# Side-chain swaps in a minibinder against an ArnR1-like winged helix protein

The target is an ArnR1-like winged helix-turn-helix domain-containing protein from Nitrososphaerota.

Target sequence: MKTLTDNNKQKSKPYLGIVEYLDFLLEATKKVNPTLRNVATVAKTISKYKYFETKSQLNKKLPKTMQYPTFNFILDYLQKTNMIQLNPDGSIVWIYPTNQKLKKRISQAKSL

Starting binder: SDAEEFLSQLEGVEDYSIDDGREILVIFREDATEEEVSRAVKLAGKYAHKNDADVILHRDENGNIREILVEAN

Folding the sequences together gives this model.
């Protein structure tokens, strides 16, 4: 029986629906509004290396210095759009499918 | 192999499969802990970095990670 393990189960909060997230973006970008180039730069860097142990290691790999408020905003955006996974220990993993074959396998993996 | 070493480090796993040179699939138990799952995701990322692979997460309706798929590029 698994009743004692319930305290250690994954606890996740569902991501906001798309409409709620768009409303959040409109409000949050009044203070910090990264350029699309900034977003693409961070995403491309993560997609190239697949993994970073820390945010600092990722920031050091960016071609230009990026202020942490902008950088953190971008990471949150990439996580909420399911391009990366930010783990509780600060590590970062690229999780976006990169070709059509992988997209097909995602839909088929549950039948295995 | 790197795939076998990766899998041997995981906890909370219900089942897994390996398709040599193509993919690794990890399926978690319903009672897998957040710590077990996050460690597995981290290790999958390390494997993907070393082996030029993609990591894809499959989630249930509550956002819980149920499966990790690692697919070679």

All structures and binding effects here are computed predictions, not experimental measurements.

## 1. D31E, V41R, K42R

With D31E, V41R and K42R in the binder, predicted affinity falls sharply, so the starting design remains the incumbent. On its second helix, V41 rests against target Q85 and V93, while K42 forms salt bridges with target E53 and D89. Its loop residue D31 meets target K9. Arginine may be too large for the valine's niche, but the mutant cannot be placed reliably.

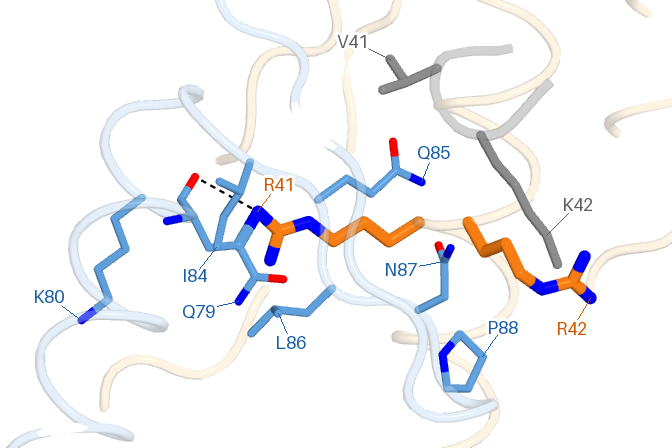
K42R and V41R, with old side chains gray, new ones orange and target residues, including Q85 and N87, blue. Each close-up shows one of several predicted models, with close polar atoms joined by dashes; some don't hold up in repeat predictions, and the text doesn't count them.

## 2. D54E, H58F, N64Y

The D54E, H58F, N64Y mutant scores level with the incumbent and is not kept. On binder strand 3, E54 gives up the salt bridge to target K50, still hydrogen-bonds to target T98 and reaches target L102. F58 finds target I106, and the loop's Y64 adds target K9. These gains may offset the lost bridge.

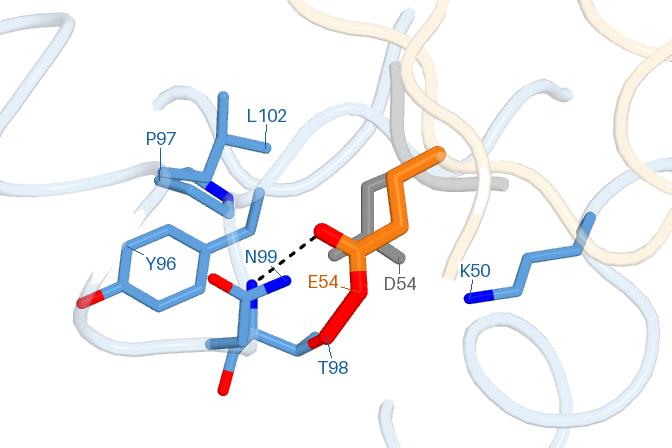
D54E near target K50, T98 and L102.

## 3. R22Y, V55W, E71M

Predicted binding is far weaker with R22Y, V55W and E71M, and no dependable pose emerges. In the incumbent, V55 on strand 3 sits against target V93, E71 on strand 4 pairs with target R105, and R22 has no regular partner. Crowding by tryptophan is plausible, though nothing isolates it.

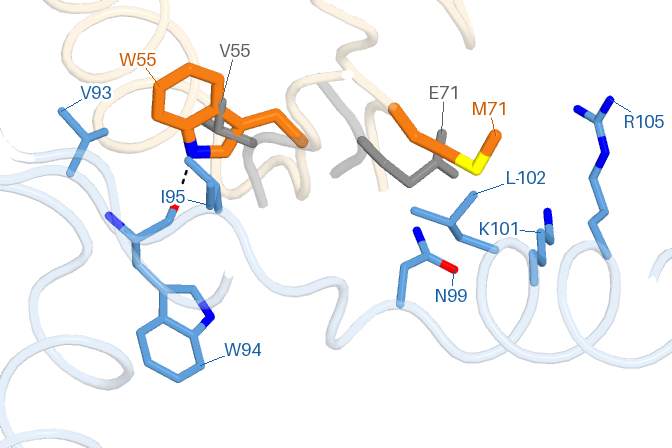
V55W and E71M with target V93, I95 and R105.

## 4. E34K, A48G, L69V

The calculation disfavors E34K, A48G and L69V. Before and after, binder positions 34 and 48 only graze target K11 and K50, respectively, and position 69 makes no lasting contact, so the contacts don't explain the drop. Glycine could loosen helix 2, and lysine may suit the basic target loop poorly.

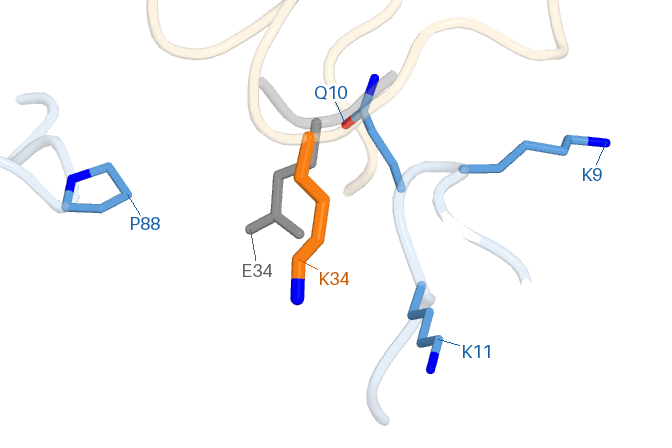
E34K beside target K9, Q10 and K11.

## 5. A48H, D54E, I65K

Together, A48H, D54E and I65K score far below the incumbent. The binder docks differently: H48 leans on target K50, and E54 pairs with target K101 and R105 instead of K50. The loop's K65 lands near target K110, a likely repulsion. Since mutant 2 tolerates D54E, suspicion falls on the other two swaps.

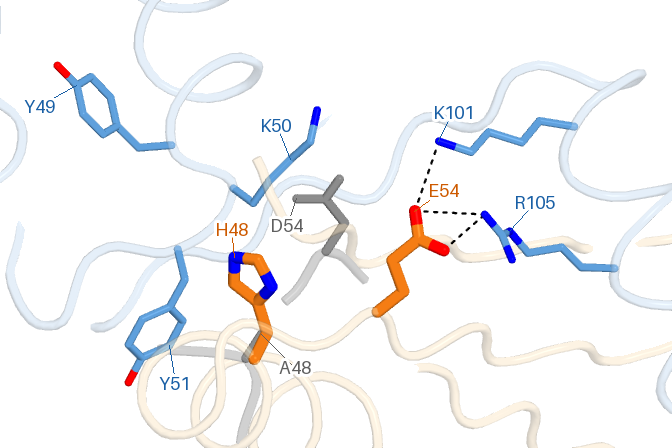
D54E and A48H near target K50, K101 and R105, with the old binder overlaid on the new pose.

## 6. K42H, K46I, V55L

A binder carrying K42H, K46I and V55L is much less likely to bind, by the model. Its placement is uncertain. Both original lysines lie against target Y51, and a short, mostly neutral histidine probably cannot sustain the bridges to target E53 and D89. Leucine also changes the shape presented to target V93.

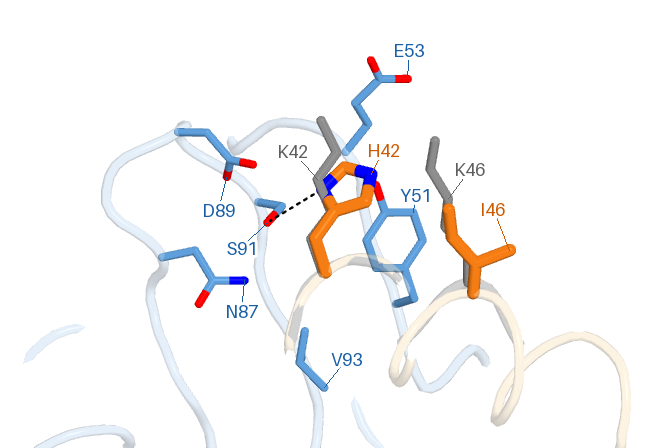
K42H and K46I with target Y51, E53 and D89.

## 7. E23D, E34R, V41A

Predicted affinity falls with E23D, E34R and V41A. R34 gains hydrogen bonds to the backbone of target N7 and N8, while position 23 stays unengaged. However, A41 loses target Q85 and only skims target V93, and binder S38 leaves target P88. The lost packing seems to outweigh the new bonds.

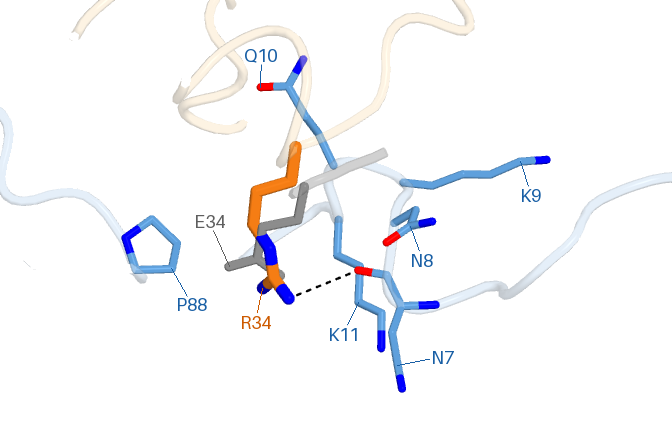
E34R alongside target N7, N8 and Q10.

## 8. R22S, R59W, E67Y

R22S, R59W and E67Y leave predicted binding about the same, and the incumbent stays. W59 trades a hydrogen bond to target Q85 for contact with target N82, Y67 meets target L102 and I106, and S22 has no partner. As the pose shifts, binder V55 gains a main-chain hydrogen bond with target Y96, but binder L57 loses target Q85. It looks like an even exchange.

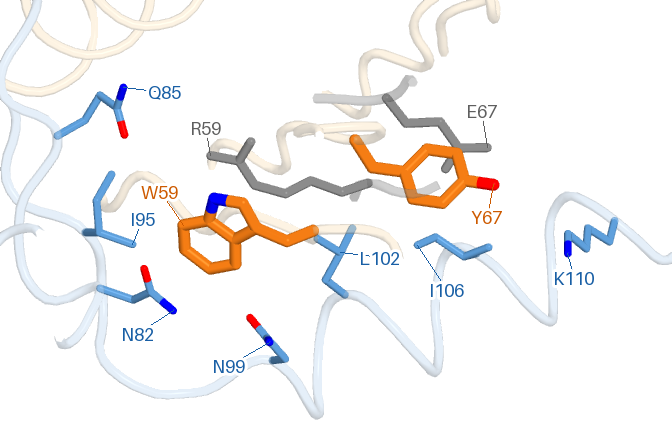
R59W and E67Y among target N82, Q85, L102 and I106.

## 9. E30K, D31M, I65L

The calculation is indifferent to E30K, D31M and I65L, which are not carried forward. These binder loop positions lose their mostly light contacts with target K9 and Q85, and the pose shifts, letting binder S38 hydrogen-bond to target N87. The lost loop contacts appear dispensable.

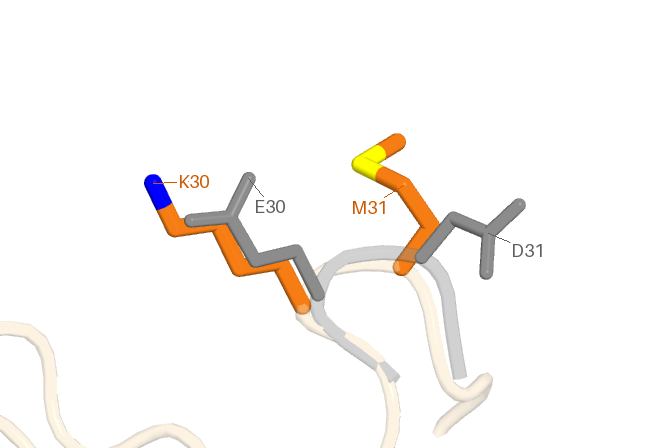
D31M and E30K, with the old binder overlaid on the new pose and no target residue near enough to draw.

## 10. H49L, D54Y, E71D

With H49L, D54Y and E71D, predicted affinity drops steeply. No convincing complex forms, but the chemistry is suggestive. Leucine's side chain cannot replace the hydrogen bond from H49, on binder helix 2, to the backbone of target Y49. Tyrosine lacks the charge that pairs with target K50, and aspartate has less reach toward target R105.

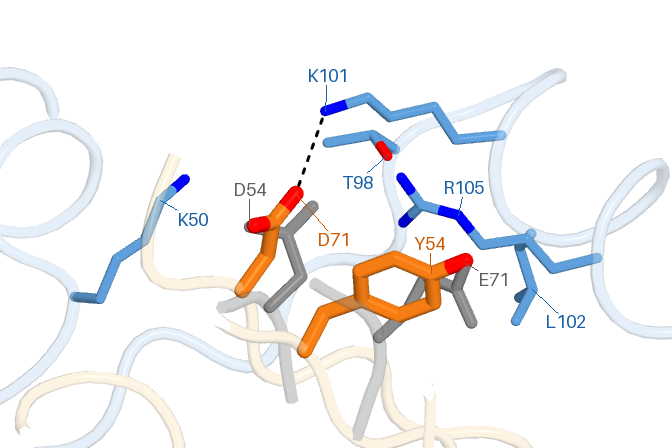
D54Y and E71D with target K50, T98 and R105.

## 11. T33S, H49R, H58F

The combination of T33S, H49R and H58F is strongly disfavored by the calculation, and its pose is unresolved. Of the three original residues, only H49 holds the target steadily, and mutant 2 tolerates H58F. Arginine may therefore fit poorly against the backbone of target Y49, although T33S cannot be excluded.

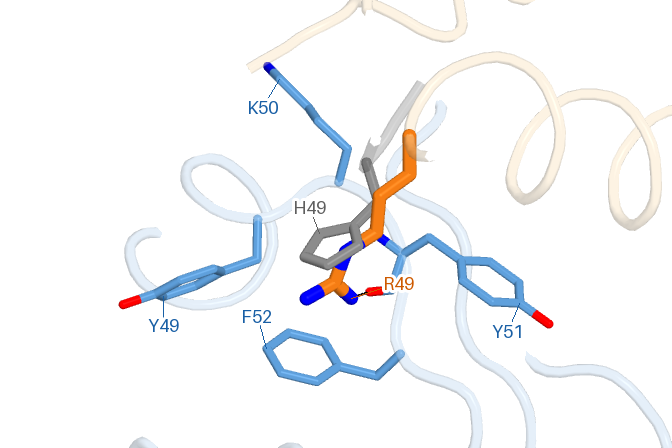
H49R beside target Y49, K50 and Y51.

## 12. R22I, G45S, A48V

The R22I, G45S, A48V mutant scores far below the incumbent and has no trustworthy pose. Binder R22 is unengaged, whereas G45, on helix 2, brushes target Y51 and V93, and A48 brushes target K50. Small residues here may let the helix approach closely, leaving little room for larger ones.

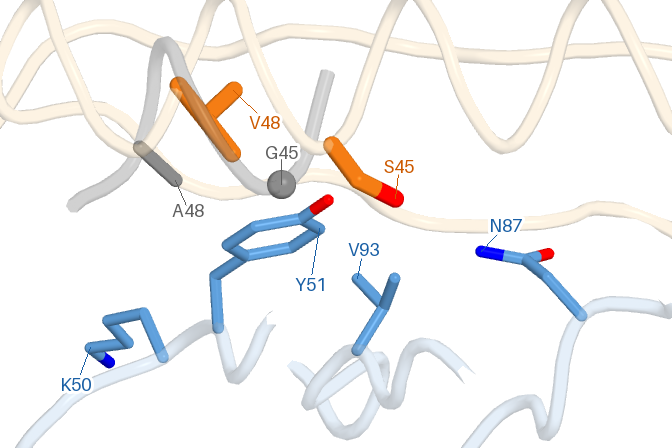
G45S and A48V with target K50, Y51 and V93.

## 13. E34Q, E71L, A72V

Predicted affinity rises with E34Q, E71L and A72V, and this mutant becomes the incumbent. On helix 2, Q34 lies against target Q10 and forms a main-chain hydrogen bond with target N8. On strand 4, L71 surrenders the salt bridge to target R105 for a glancing contact with target L102, while V72 has no steady partner. Closer engagement of the target's N-terminal loop may explain the gain, but the swaps cannot be separated.

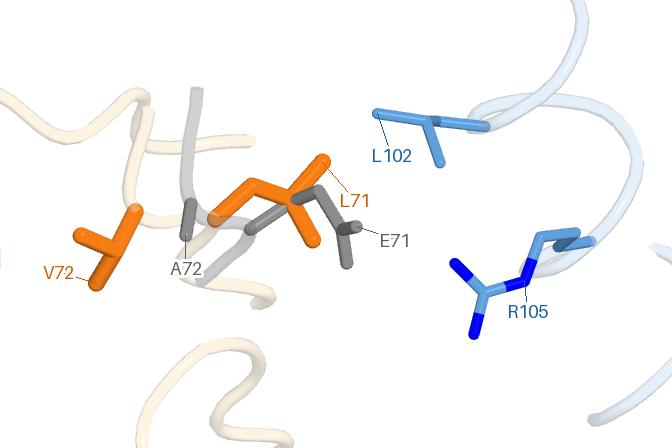
E71L and A72V near target L102 and R105.

## 14. G45S, D60G, I65F

Adding G45S, D60G and I65F to the new incumbent makes predicted binding far weaker. The mutant has no reliable placement. Beforehand, the binder loop grazes target Y15 through D60 and bonds to target Q10 through the backbone of I65. That loop may be disturbed, but a second collapse involving G45S suggests crowding near target Y51 and V93.

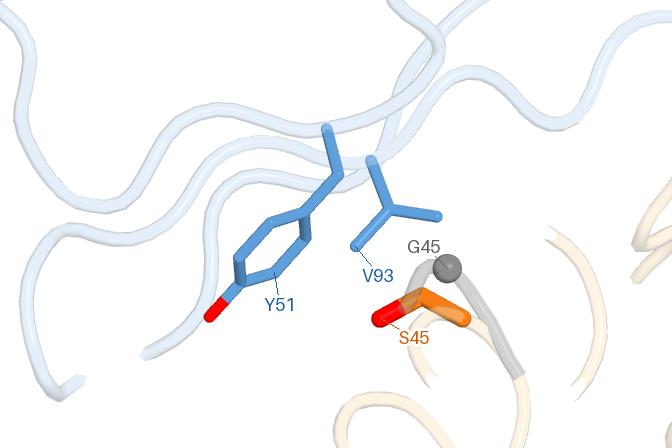
G45S with target Y51 and V93.

## 15. G45V, H49R, N62T

By the model, G45V, H49R and N62T make binding much less likely, and the pose is undefined. Binder N62 has only fleeting contact with target S12, K13 and P14. The helix swaps are likelier causes: valine adds branched bulk facing target Y51, and arginine again replaces the hydrogen-bonding histidine.

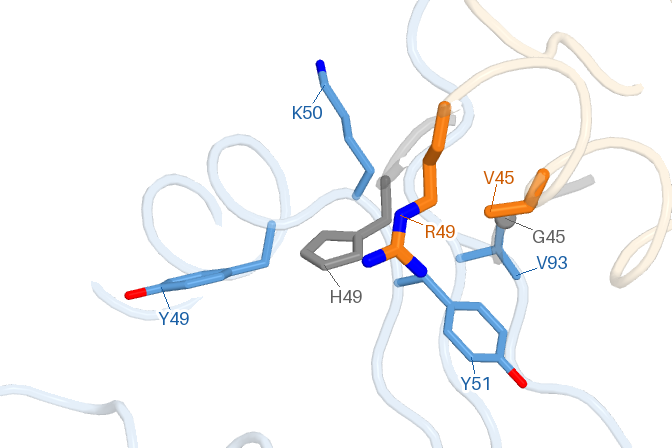
H49R and G45V near target Y49, Y51 and V93.

## 16. E35A, Y47F, H49Q

Predicted binding is stronger with E35A, Y47F and H49Q, so all three helix 2 swaps join the incumbent. Q49 keeps the hydrogen bond to the backbone of target Y49, adds one to that of target Y51 and nestles against Y51. The backbone of binder A53 also bonds to target K50, though binder S38 and A48 lose packing. A flexible amide that both donates and accepts suits exposed backbone, making Q49 a plausible contributor. A35 and F47 make no steady contact but could act through the helix.

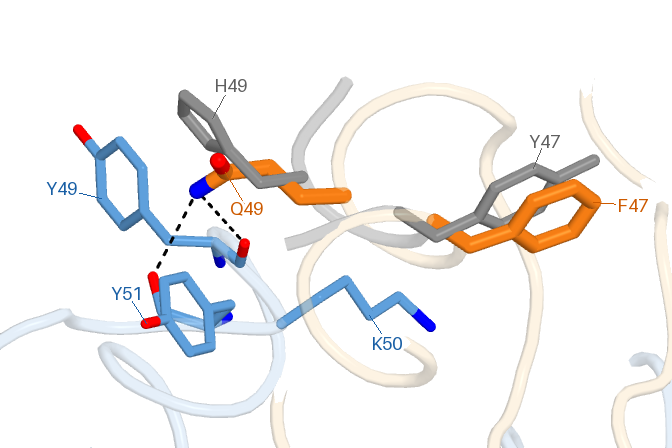
H49Q and Y47F with target Y49, K50 and Y51.

## 17. Q34E, Q49K, V72E

Q34E, Q49K and V72E leave predicted affinity essentially unchanged, and the incumbent stands. K49 loses the backbone hydrogen bonds but stays against target Y51, E34 loosens from target Q10, and E72 drops a faint contact with target K101. Binder S38, D54 and I56 gain contacts with target P88, T98 and L102, respectively, perhaps compensating. Lysine's tolerance suggests that any trouble with arginine at 49 involves shape more than charge.

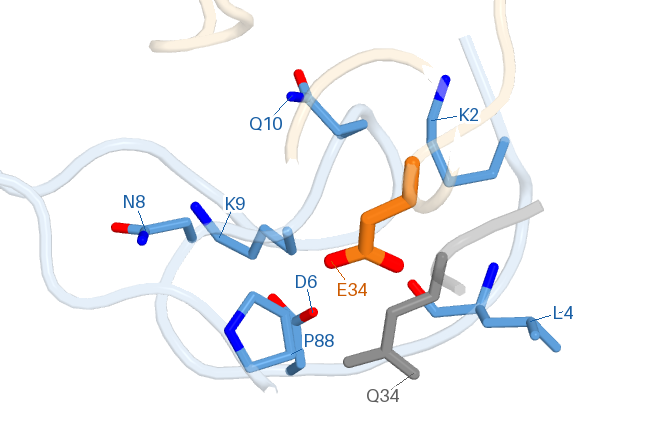
Q34E near target N8, K9 and Q10.

## The final design and what the target wants

The best design is mutant 16, which carries E34Q, E35A, Y47F, H49Q, E71L and A72V. It scores far above the start, and its interface is predicted with confidence.

Final binder: SDAEEFLSQLEGVEDYSIDDGREILVIFREDATQAEVSRAVKLAGKFAQKNDADVILHRDENGNIREILVLVN

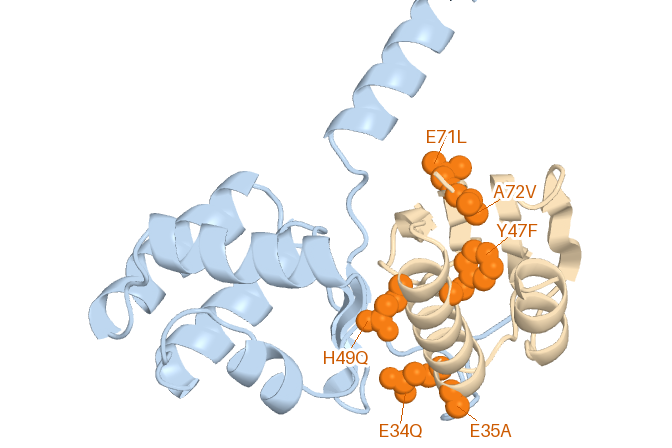
The final complex, with the target pale blue, the binder pale orange and side chains that differ from the start as orange spheres.

Because the swaps come in groups, preferences at single positions remain inferences. The predictions favor a compact hydrophobic center, with binder V41, V55 and L57 covering target Q85, V93 and I95. Around it they favor complementary charges: binder K42 with target E53 and D89, and an acid at binder 54, where aspartate pairs with target K50. Binder K46 lies against target Y51, and in the final complex binder E23 takes over the salt bridge to target R105.

At the edges, the favored design has glutamine at binder 49, bonding to the backbone of target Y49 and Y51, and at binder 34, against target Q10. Lysine and glutamate, respectively, are tolerated there, as are some swaps at binder 30, 31, 58, 59, 64 and 67.

The calculations argue against enlarging binder G45, replacing A48, resizing V41 or V55, or giving up K42. Arginine or leucine at binder 49, a basic residue at 34, and lysine or phenylalanine at 65 likewise appear only in mutants with weaker predicted binding.